The target is an Hpt domain-containing protein from Thermodesulfobacteriota.

Target sequence: MDDTSALPLERPDIILDLDRLKKNCNNKLDIVVELLNHLQQKSGPKWIAAIEQGINSNNSEEVREVCHGMKGASATIFAWRISNLALEFEYLARDSAIQELSSRMPELTKLFNELSEWVKHQPELT

Starting binder sequence: MSDLFADLDPETLIRVFEIAVDAGMPDFAERVLGGMRDLSPEQEERVEAIEERLERARRREAAQ

Folding the sequences together gives this model.
């Protein structure tokens, strides 16, 4: 039996904790939207391109560094599934598992697409 | 022109600034920083600490 049942999960398996993000932005939805747009339109593409560059150059340390940053950045705005996948990718890069990273890149692209679709269905954000 | 930071109190601006820096959004973080005013000395010290993290993030980006 897990002793953490009365506490929030540290890294929950959800796409985005919108309530916590809203609270941390003092419920200023304009700010929340700006952060989420930046994540989807700028951060995501930049991270994907940087990881692909590291994979293509067989530079696992470069991939690890990008994944480490993605993990922290995503967690800061409570985009937990992206952060959790970044943690997994960080460990794979640490182990020099470049082929597995390459084969799993579609999972990362899929998560950003899922976030985009999820955000579209939040009435308070549209 | 809509001003995203109009009427935000200093504590909210600092919180958003820290979020933007730690979320890897230095251009947005600089916009938030530019909107700050009327900070207490304690608040200025907190902002300076966050600015150091922003500077490190900028240096890492420039090196890649």
């Amino acid at each position: 039996m897990d002793d953490t049942s009365a506490l929030p999960l540290e890294r929950p398996d959800i796409i985005l904790d919108l309530d916590r993000l809203k609270k941390n932005c003092n419920n200023k939805l304009d700010i929340v939207v700006e952060l989420l747009n930046h994540l989807q339109q700028k951060s995501g593409p930049k991270w994907i391109a940087a990881i692909e560059q590291g994979i293509n150059s067989n530079n696992s340390e470069e991939v690890r560094e990008v994944c480490h940053g993605m993990k922290g950045a995503s967690a800061t705005i409570f985009a937990w599934r992206i952060s959790n996948l970044a943690l997994e990718f960080e460990y794979l890069a640490r182990d020099s598992a470049i082929q597995e990273l390459s084969s799993r890149m579609p999972e990362l692209t899929k998560l950003f697409n899922e976030l985009s679709e999820w955000v579209k269905h939040q009435p308070e954000l549209t | 022109m809509s001003d995203l930071f109009a009427d935000l109190d200093p504590e909210t601006l600092i919180r958003v600034f820290e979020i933007a820096v730690d979320a890897g959004m230095p251009d947005f973080a600089e916009r938030v920083l530019g909107g700050m005013r009327d900070l207490s000395p304690e608040q200025e010290e907190r902002v300076e600490a966050i600015e150091e993290r922003l500077e490190r993030a900028r240096r890492r980006e420039a090196a890649q």

All structures and effects on binding described here come from modeling, and none has been tested by experiment.

Round 1 made F5→L, L8→A and M25→V in the starting design, which served as the first template. These binder loop residues all touched the target: F5 lay against I31, L8 against K28 and I31, and M25 against L35, H38 and L39. Predicted binding was far weaker, and the mutations were dropped. The variant had no reliable placement on the target. Shrinking three nonpolar side chains at once probably removed too much packing, though no single mutation could be blamed.

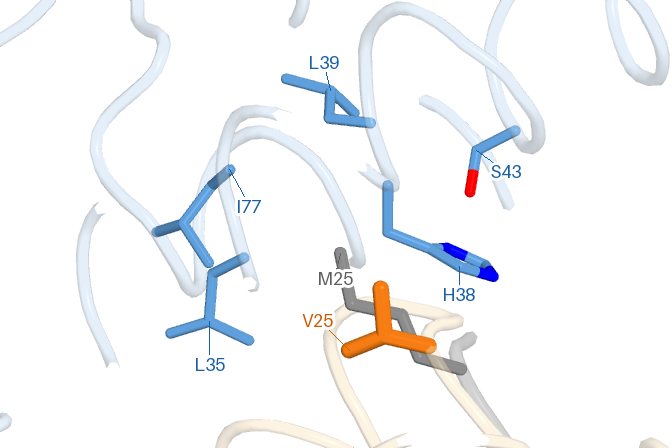
M25→V is shown near target L35, H38, L39, S43 and I77, with the old side chain gray, the new one orange and target residues blue, as in all close-ups. Throughout, dashed lines are the polar contacts of just the one model drawn; the text counts only contacts that most of the models share.

Round 2 introduced R56→E in the binder's third helix, where the arginine made no stable contact with the target. Predicted affinity rose, and the variant became the template. The glutamate did not engage the target either, but the backbone of binder D22 gained a hydrogen bond to target T76. The charge reversal may have acted indirectly, through electrostatics or the binder's own fold.

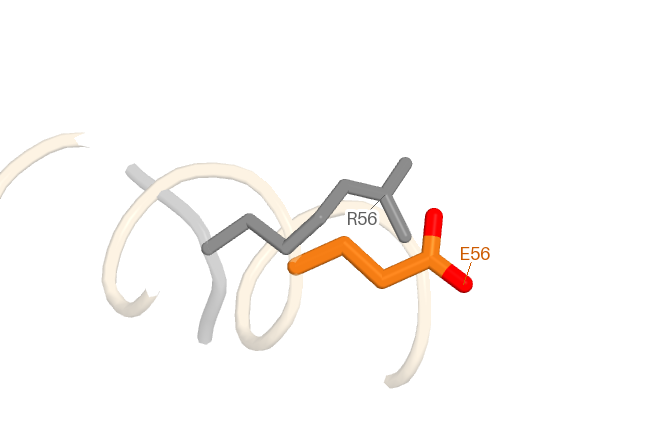
R56→E is shown, with no target residue close enough to draw.

In round 3, I19→T replaced a side chain in the binder's first helix that rested on target N24 and L35. The variant underperformed badly in silico and was set aside. Threonine hydrogen-bonded to target N24 and touched T76, but no longer reached L35, and the backbone bond from binder D22 to T76 disappeared. In this template, the new polar contact apparently did not make up for those losses.

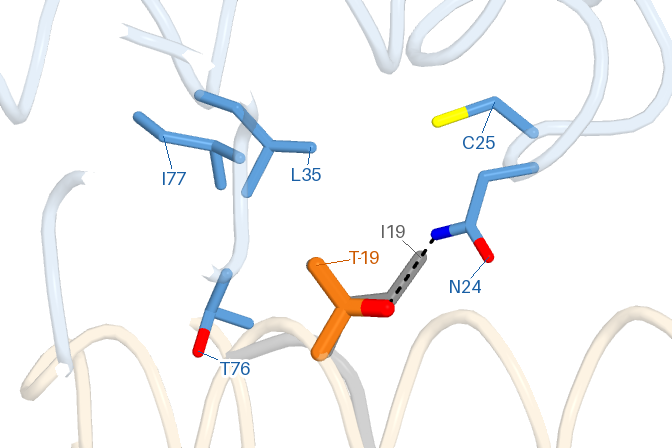
I19→T is shown with target N24, C25, L35, T76 and I77.

Round 4 tested V16→I on the same helix, where the valine packed against target I31. Computed binding went down sharply, so the template kept valine. Isoleucine touched both C25 and I31 on the target, while binder D22 again lost its backbone bond to T76. The extra methyl group may have shifted how this template's helix sat, but the contacts explained so large a drop poorly.

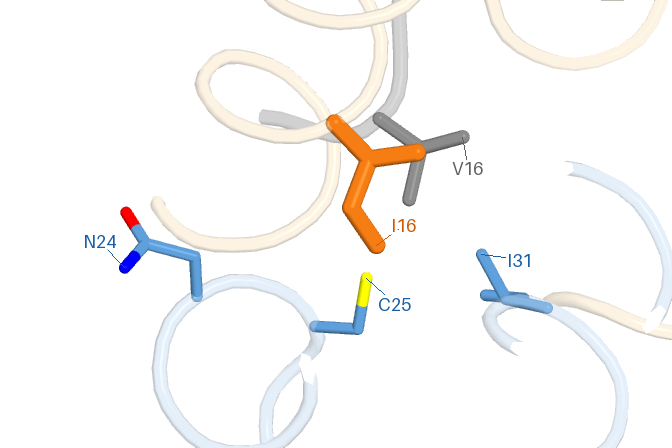
V16→I is shown with target N24, C25 and I31.

Round 5 made D7→G in the binder's N-terminal loop, at a position with no lasting target contact. The mutation was predicted to destabilize the complex and was not kept. Glycine made no contact either, so the interface offered no explanation. Added flexibility in the loop that carried binder L4 and F5 was one possibility.

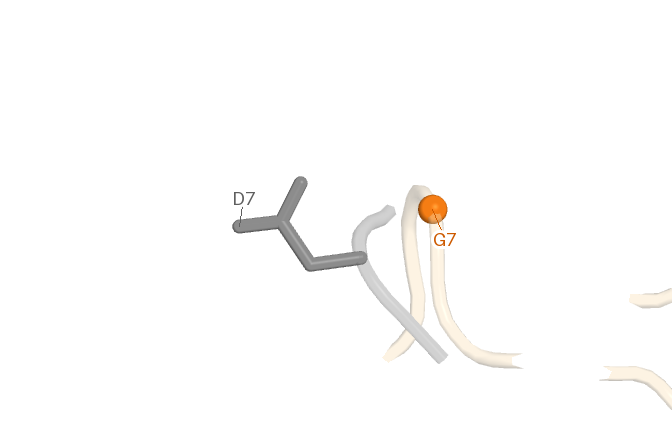
D7→G is shown, with no target residue within drawing range.

Round 6 combined D9→L, D22→H and A23→Y. Binder D9 grazed target N26, while D22 and A23 both sat against target T76, with D22 also bonding to it through the backbone. Predicted affinity fell steeply, and the template stood. Modeling could not place the variant with confidence. Two rings may have crowded the close approach to T76, although the loss of charge at position 9 could also have contributed.

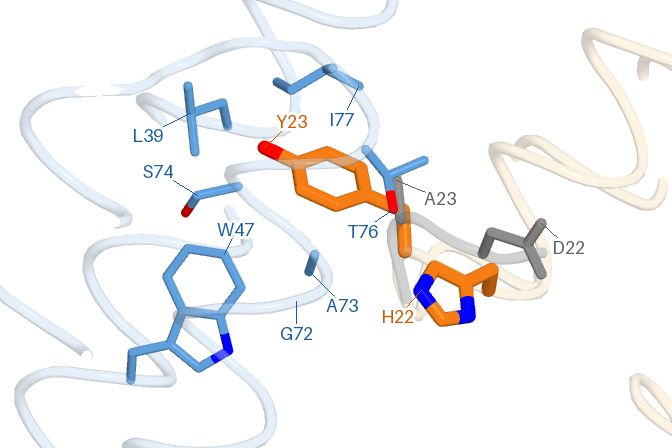
A23→Y and D22→H are shown with target L39, W47, G72, A73, S74, T76 and I77.

Round 7 brought together L4→M, I19→V and Q64→R. Binder L4 packed against target D30, I31 and E34, I19 against target N24 and L35, and the terminal Q64 hydrogen-bonded to target E65. Predicted binding was much weaker, and all three were discarded. No dependable binding mode emerged. Altering two nonpolar contacts together may have loosened the fit, but the effects could not be separated.

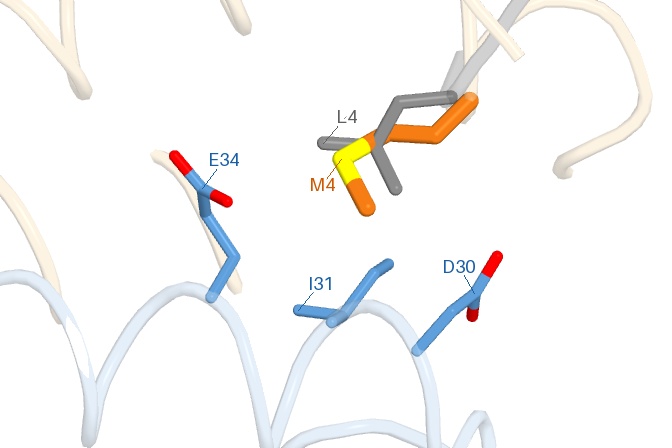
L4→M is shown with target D30, I31 and E34.

Round 8 made I19→T, D22→G and G24→L. Binder I19 lay on target N24 and L35, D22 packed against and bonded to target T76, and G24, in the loop after the first helix, only brushed target A73. This variant outperformed the template in silico and replaced it. Binder T19 hydrogen-bonded to target N24, G22 kept the backbone bond to T76, and L24 packed onto target G69 and A73, while binder A23 eased away from T76. Glycine and alanine leave room on a helix surface, which leucine plausibly filled. Since I19→T alone had lowered predicted binding, its partners probably offset or changed its effect.

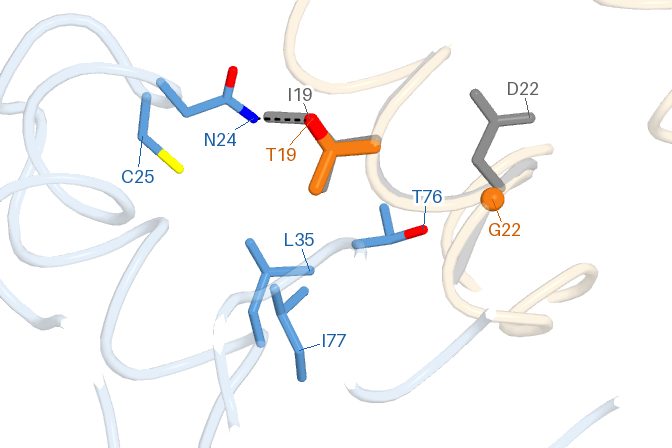
I19→T and D22→G are shown with target N24, C25, L35, T76 and I77.

Round 9 tried R15→W, M25→Y and E61→W. Binder R15 lay along target N24 and hydrogen-bonded to its backbone, M25 packed on target L35, H38 and L39, and E61 formed a salt bridge with target K46. Computed binding went far down, and the template was unchanged. New contacts did form: W15 touched target N24 and F78, Y25 bonded to E34 and touched H38, and W61 lay on H38, K42, S43 and K46. However, position 25 no longer reached the target leucines, the salt bridge was gone, and binder T19 lost its bond to N24. The added aromatic surface seemed a poor substitute for those interactions.

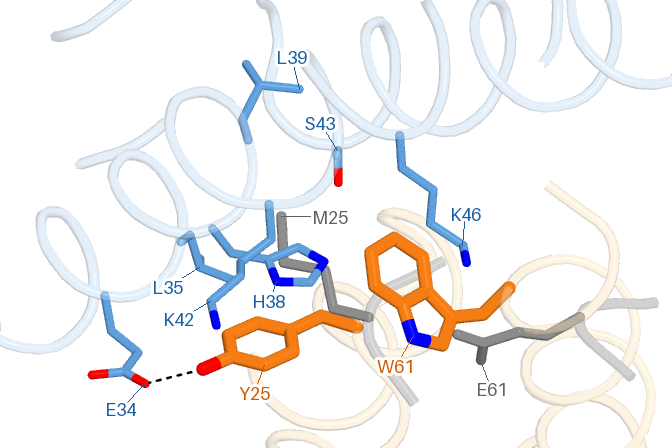
M25→Y and E61→W are shown with target E34, L35, H38, L39, K42, S43 and K46.

Round 10 made the single reversion L24→G, removing the binder side chain that covered target G69 and A73. Predicted affinity fell a long way, so leucine stayed. Glycine made only glancing contact with target H38 and A73. This isolated the leucine as essential to the predicted gain in round 8, most likely through nonpolar packing.

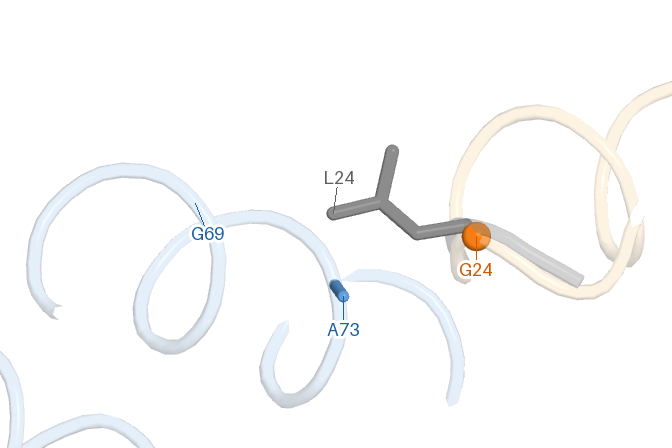
L24→G is shown with target G69 and A73.

In round 11, the mutations were T12→Y, G22→S and M25→F. Binder T12 touched and hydrogen-bonded to the target's loop residue N26, G22 bonded to target T76 through its backbone, and M25 lay on target L35, H38 and L39. The set was predicted to destabilize the complex severely and was abandoned. Its position on the target was uncertain. A rigid ring may have fitted less well than flexible methionine, but the other two mutations also altered hydrogen-bonding sites.

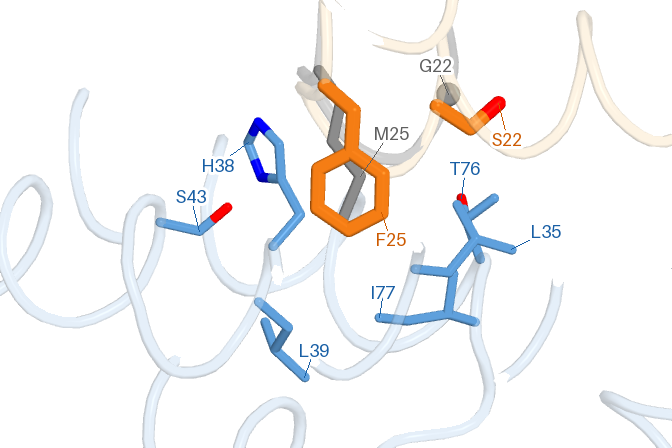
M25→F and G22→S are shown with target L35, H38, L39, S43, T76 and I77, with the variant laid onto the earlier design's pose.

Round 12 tested L24→H, again at the binder position lying over target G69 and A73. Predicted binding was far weaker, and leucine was retained. Histidine touched the same target residues, so contact alone did not account for the difference. A flat, polar ring probably suited this nonpolar patch less well than a branched hydrocarbon.

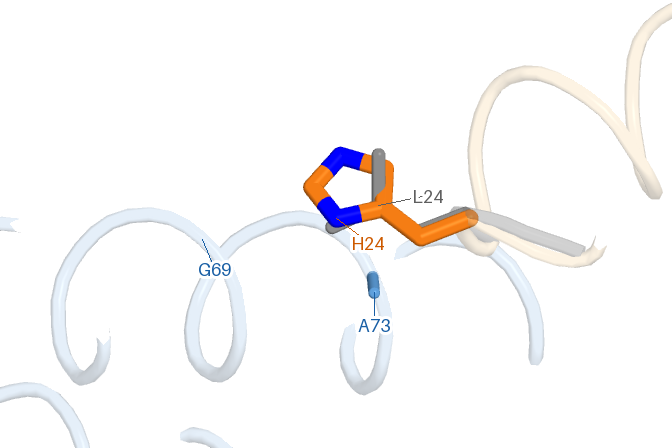
L24→H is shown with target G69 and A73.

Round 13 combined V16→I, G22→D and L24→G. Binder V16 touched target I31, G22 made the backbone bond to target T76, and L24 covered target G69 and A73. The variant underperformed by a wide margin in silico and went no further. Binder I16 added contact with target C25, and D22 and A23 packed on T76, but the backbone bond was lost, as was the bond from binder T12 to target N26. G24 scarcely reached the target. Given round 10, removing the leucine could have been enough to explain the result.

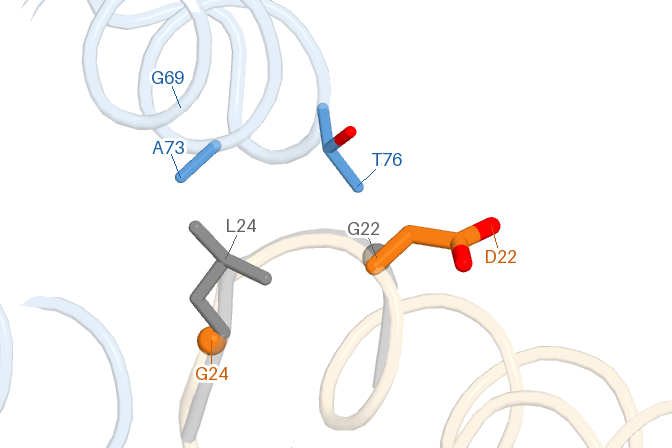
G22→D and L24→G are shown with target G69, A73 and T76.

Round 14 made V16→I, A57→V and R59→A. Binder V16 rested on target I31, whereas A57 and R59, in the third helix, had no persistent target contact. Computed binding went up, and this became the template. Isoleucine spanned target C25 and I31, while V57 and A59 stayed clear of the interface. Isoleucine had made the same contacts in round 4 with the opposite outcome, so they could not explain the gain alone. Either the changes from round 8 accommodated it better or the third-helix mutations helped indirectly.

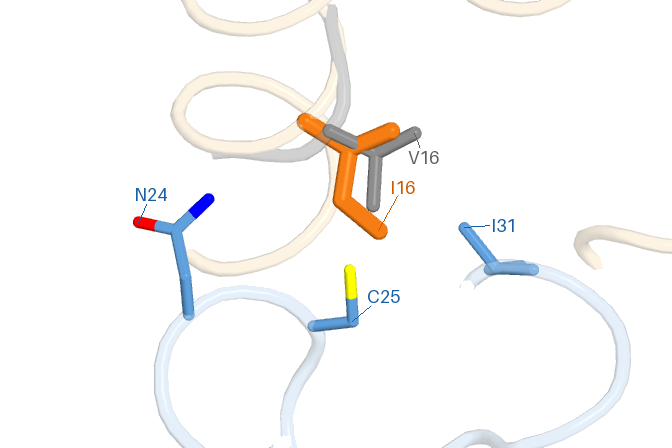
V16→I is shown with target N24, C25 and I31.

Round 15 tested L8→A, at a binder loop position that by then only skimmed target K28 and I31. Predicted affinity was essentially unchanged, and the template kept leucine. Alanine settled against target K28. A large side chain appeared unnecessary here, hinting that the other mutations mattered more in round 1, although that template was different.

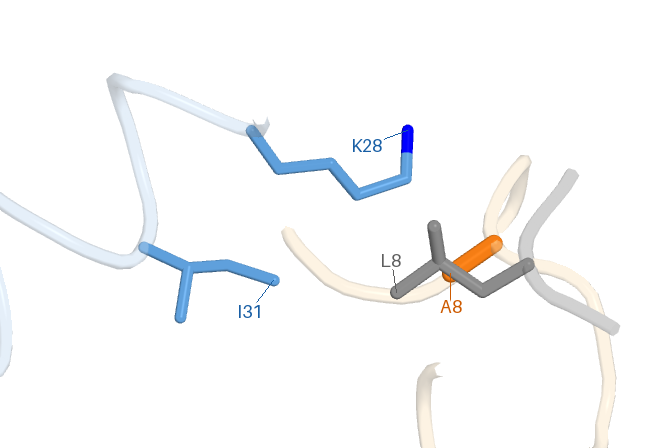
L8→A is shown with target K28 and I31.

Round 16 introduced F5→L, A6→M and F28→Y. Binder F5 packed on target I31, A6 grazed target K28, and F28, in the second helix, lay on target E34 and L35. Predicted binding was weaker, so none was carried forward. Y28 kept its packing and added a hydrogen bond to E34, but L5 hardly reached I31, M6 had no stable contact, and binder R15 stopped packing on target N24. The lost packing may have outweighed a hydrogen bond that had to compete with water.

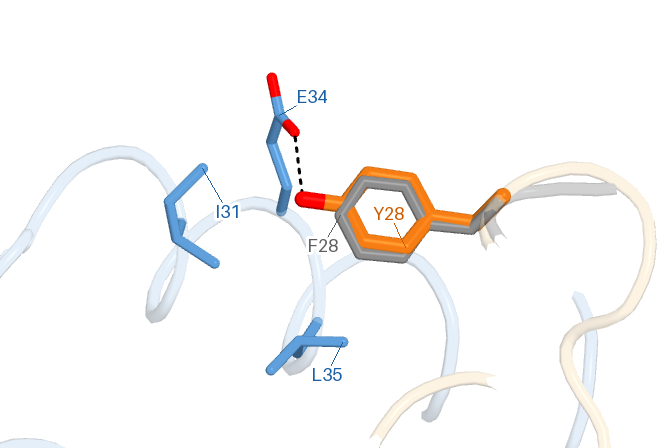
F28→Y is shown with target I31, E34 and L35.

Round 17 made R15→N, I16→V and A23→E. Binder R15 packed on target N24 and bonded to its backbone, I16 touched target C25 and I31, and A23 lay lightly against target A73, T76 and I77. Predicted affinity fell heavily, and the template remained. N15 still bonded to N24, and V16 kept isoleucine's partners. E23 pushed in among target L35, L39 and I77, hydrogen-bonding to H38, S43 and the L39 backbone. Meanwhile, binder L24 left G69 and A73, and M25 lost L39. Burying a charge while displacing these side chains was a likely cost, though A23→E was not tested alone.

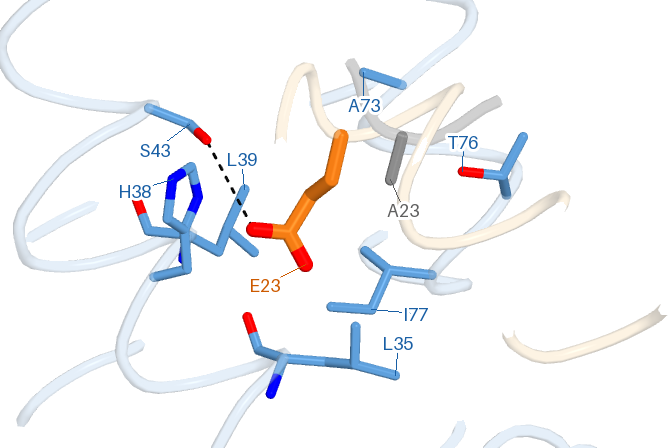
A23→E is shown with target L35, H38, L39, S43, A73, T76 and I77.

Round 18 tested L4→F, where the binder's leucine nestled against target D30, I31 and E34. The mutation was predicted to destabilize the complex greatly and was rejected. No convincing docked arrangement was found. The site seemed sensitive to shape, and the ring may have been too broad for it.

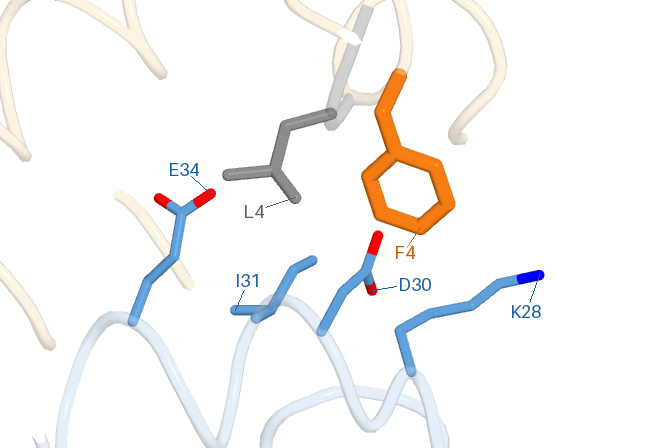
L4→F is shown with target K28, D30, I31 and E34.

Round 19 combined L4→F, T19→V and L24→P. Binder L4 sat on target D30, I31 and E34, T19 bonded to target N24, and L24 covered target G69 and A73. Computed binding went down steeply, leaving the template in place. The binder adopted a different pose, with F4 on target L35, H38, L39, A73 and I77, V19 on target C25, N26, K28 and I31, and P24 out of contact. Disrupting several anchors probably cost the original arrangement, and the new packing did not compensate.

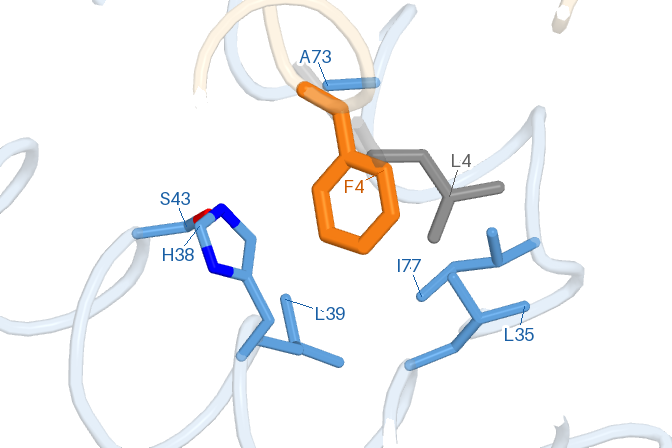
L4→F is shown with target L35, H38, L39, S43, A73 and I77, with the old binder laid onto the new pose.

The best design overall came from round 14 and carried V16→I, I19→T, D22→G, G24→L, R56→E, A57→V and R59→A. Its predicted binding was far stronger than that of the starting design, and its interface was modeled with confidence.

Final binder sequence: MSDLFADLDPETLIRIFETAVGALMPDFAERVLGGMRDLSPEQEERVEAIEERLEEVRAREAAQ

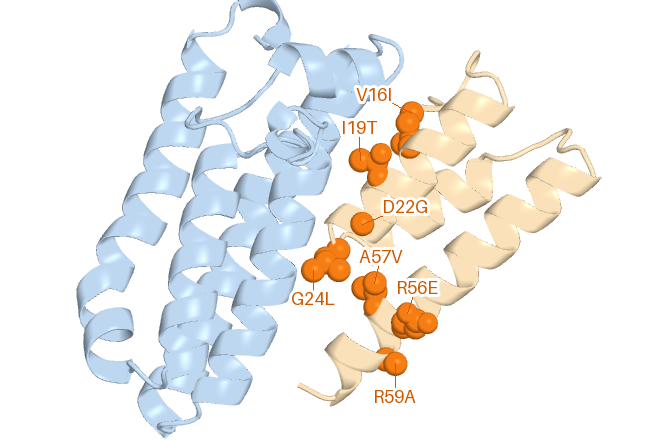
The final complex is shown with the target pale blue, the binder pale orange and side chains that differ from the start as orange spheres.

The predictions favored a binder with well-fitted nonpolar side chains along the target helix from D30 to L39 and over G69 and A73. The clearest preferences were leucine at binder position 24, over G69 and A73, and leucine at position 4, against D30, I31 and E34. Binder F5 and I16 also covered target I31, F28 lay on E34 and L35, and M25 reached L35, H38 and L39. Every replacement of M25 came with much weaker predicted binding, though always alongside other mutations.

Polar contacts completed the modeled interface. Binder R15 and T19 hydrogen-bonded to target N24, T12 rested on N26, and R31 and E61 formed salt bridges with target E34 and K46, respectively. T19 and I16 were favored only in combinations, so neither should be assumed to transfer alone. Away from the interface, glutamate was preferred to arginine at position 56, and position 8 tolerated alanine at the edge.

The predictions argued against glycine or histidine at binder position 24, phenylalanine at 4 and glycine at 7. More tentatively, they disfavored bulky or charged replacements for A23 and aromatic replacements for M25. Extra hydrogen bonds or contacts did not raise predicted binding when they came at the expense of the packing at binder positions 5, 24 and 25.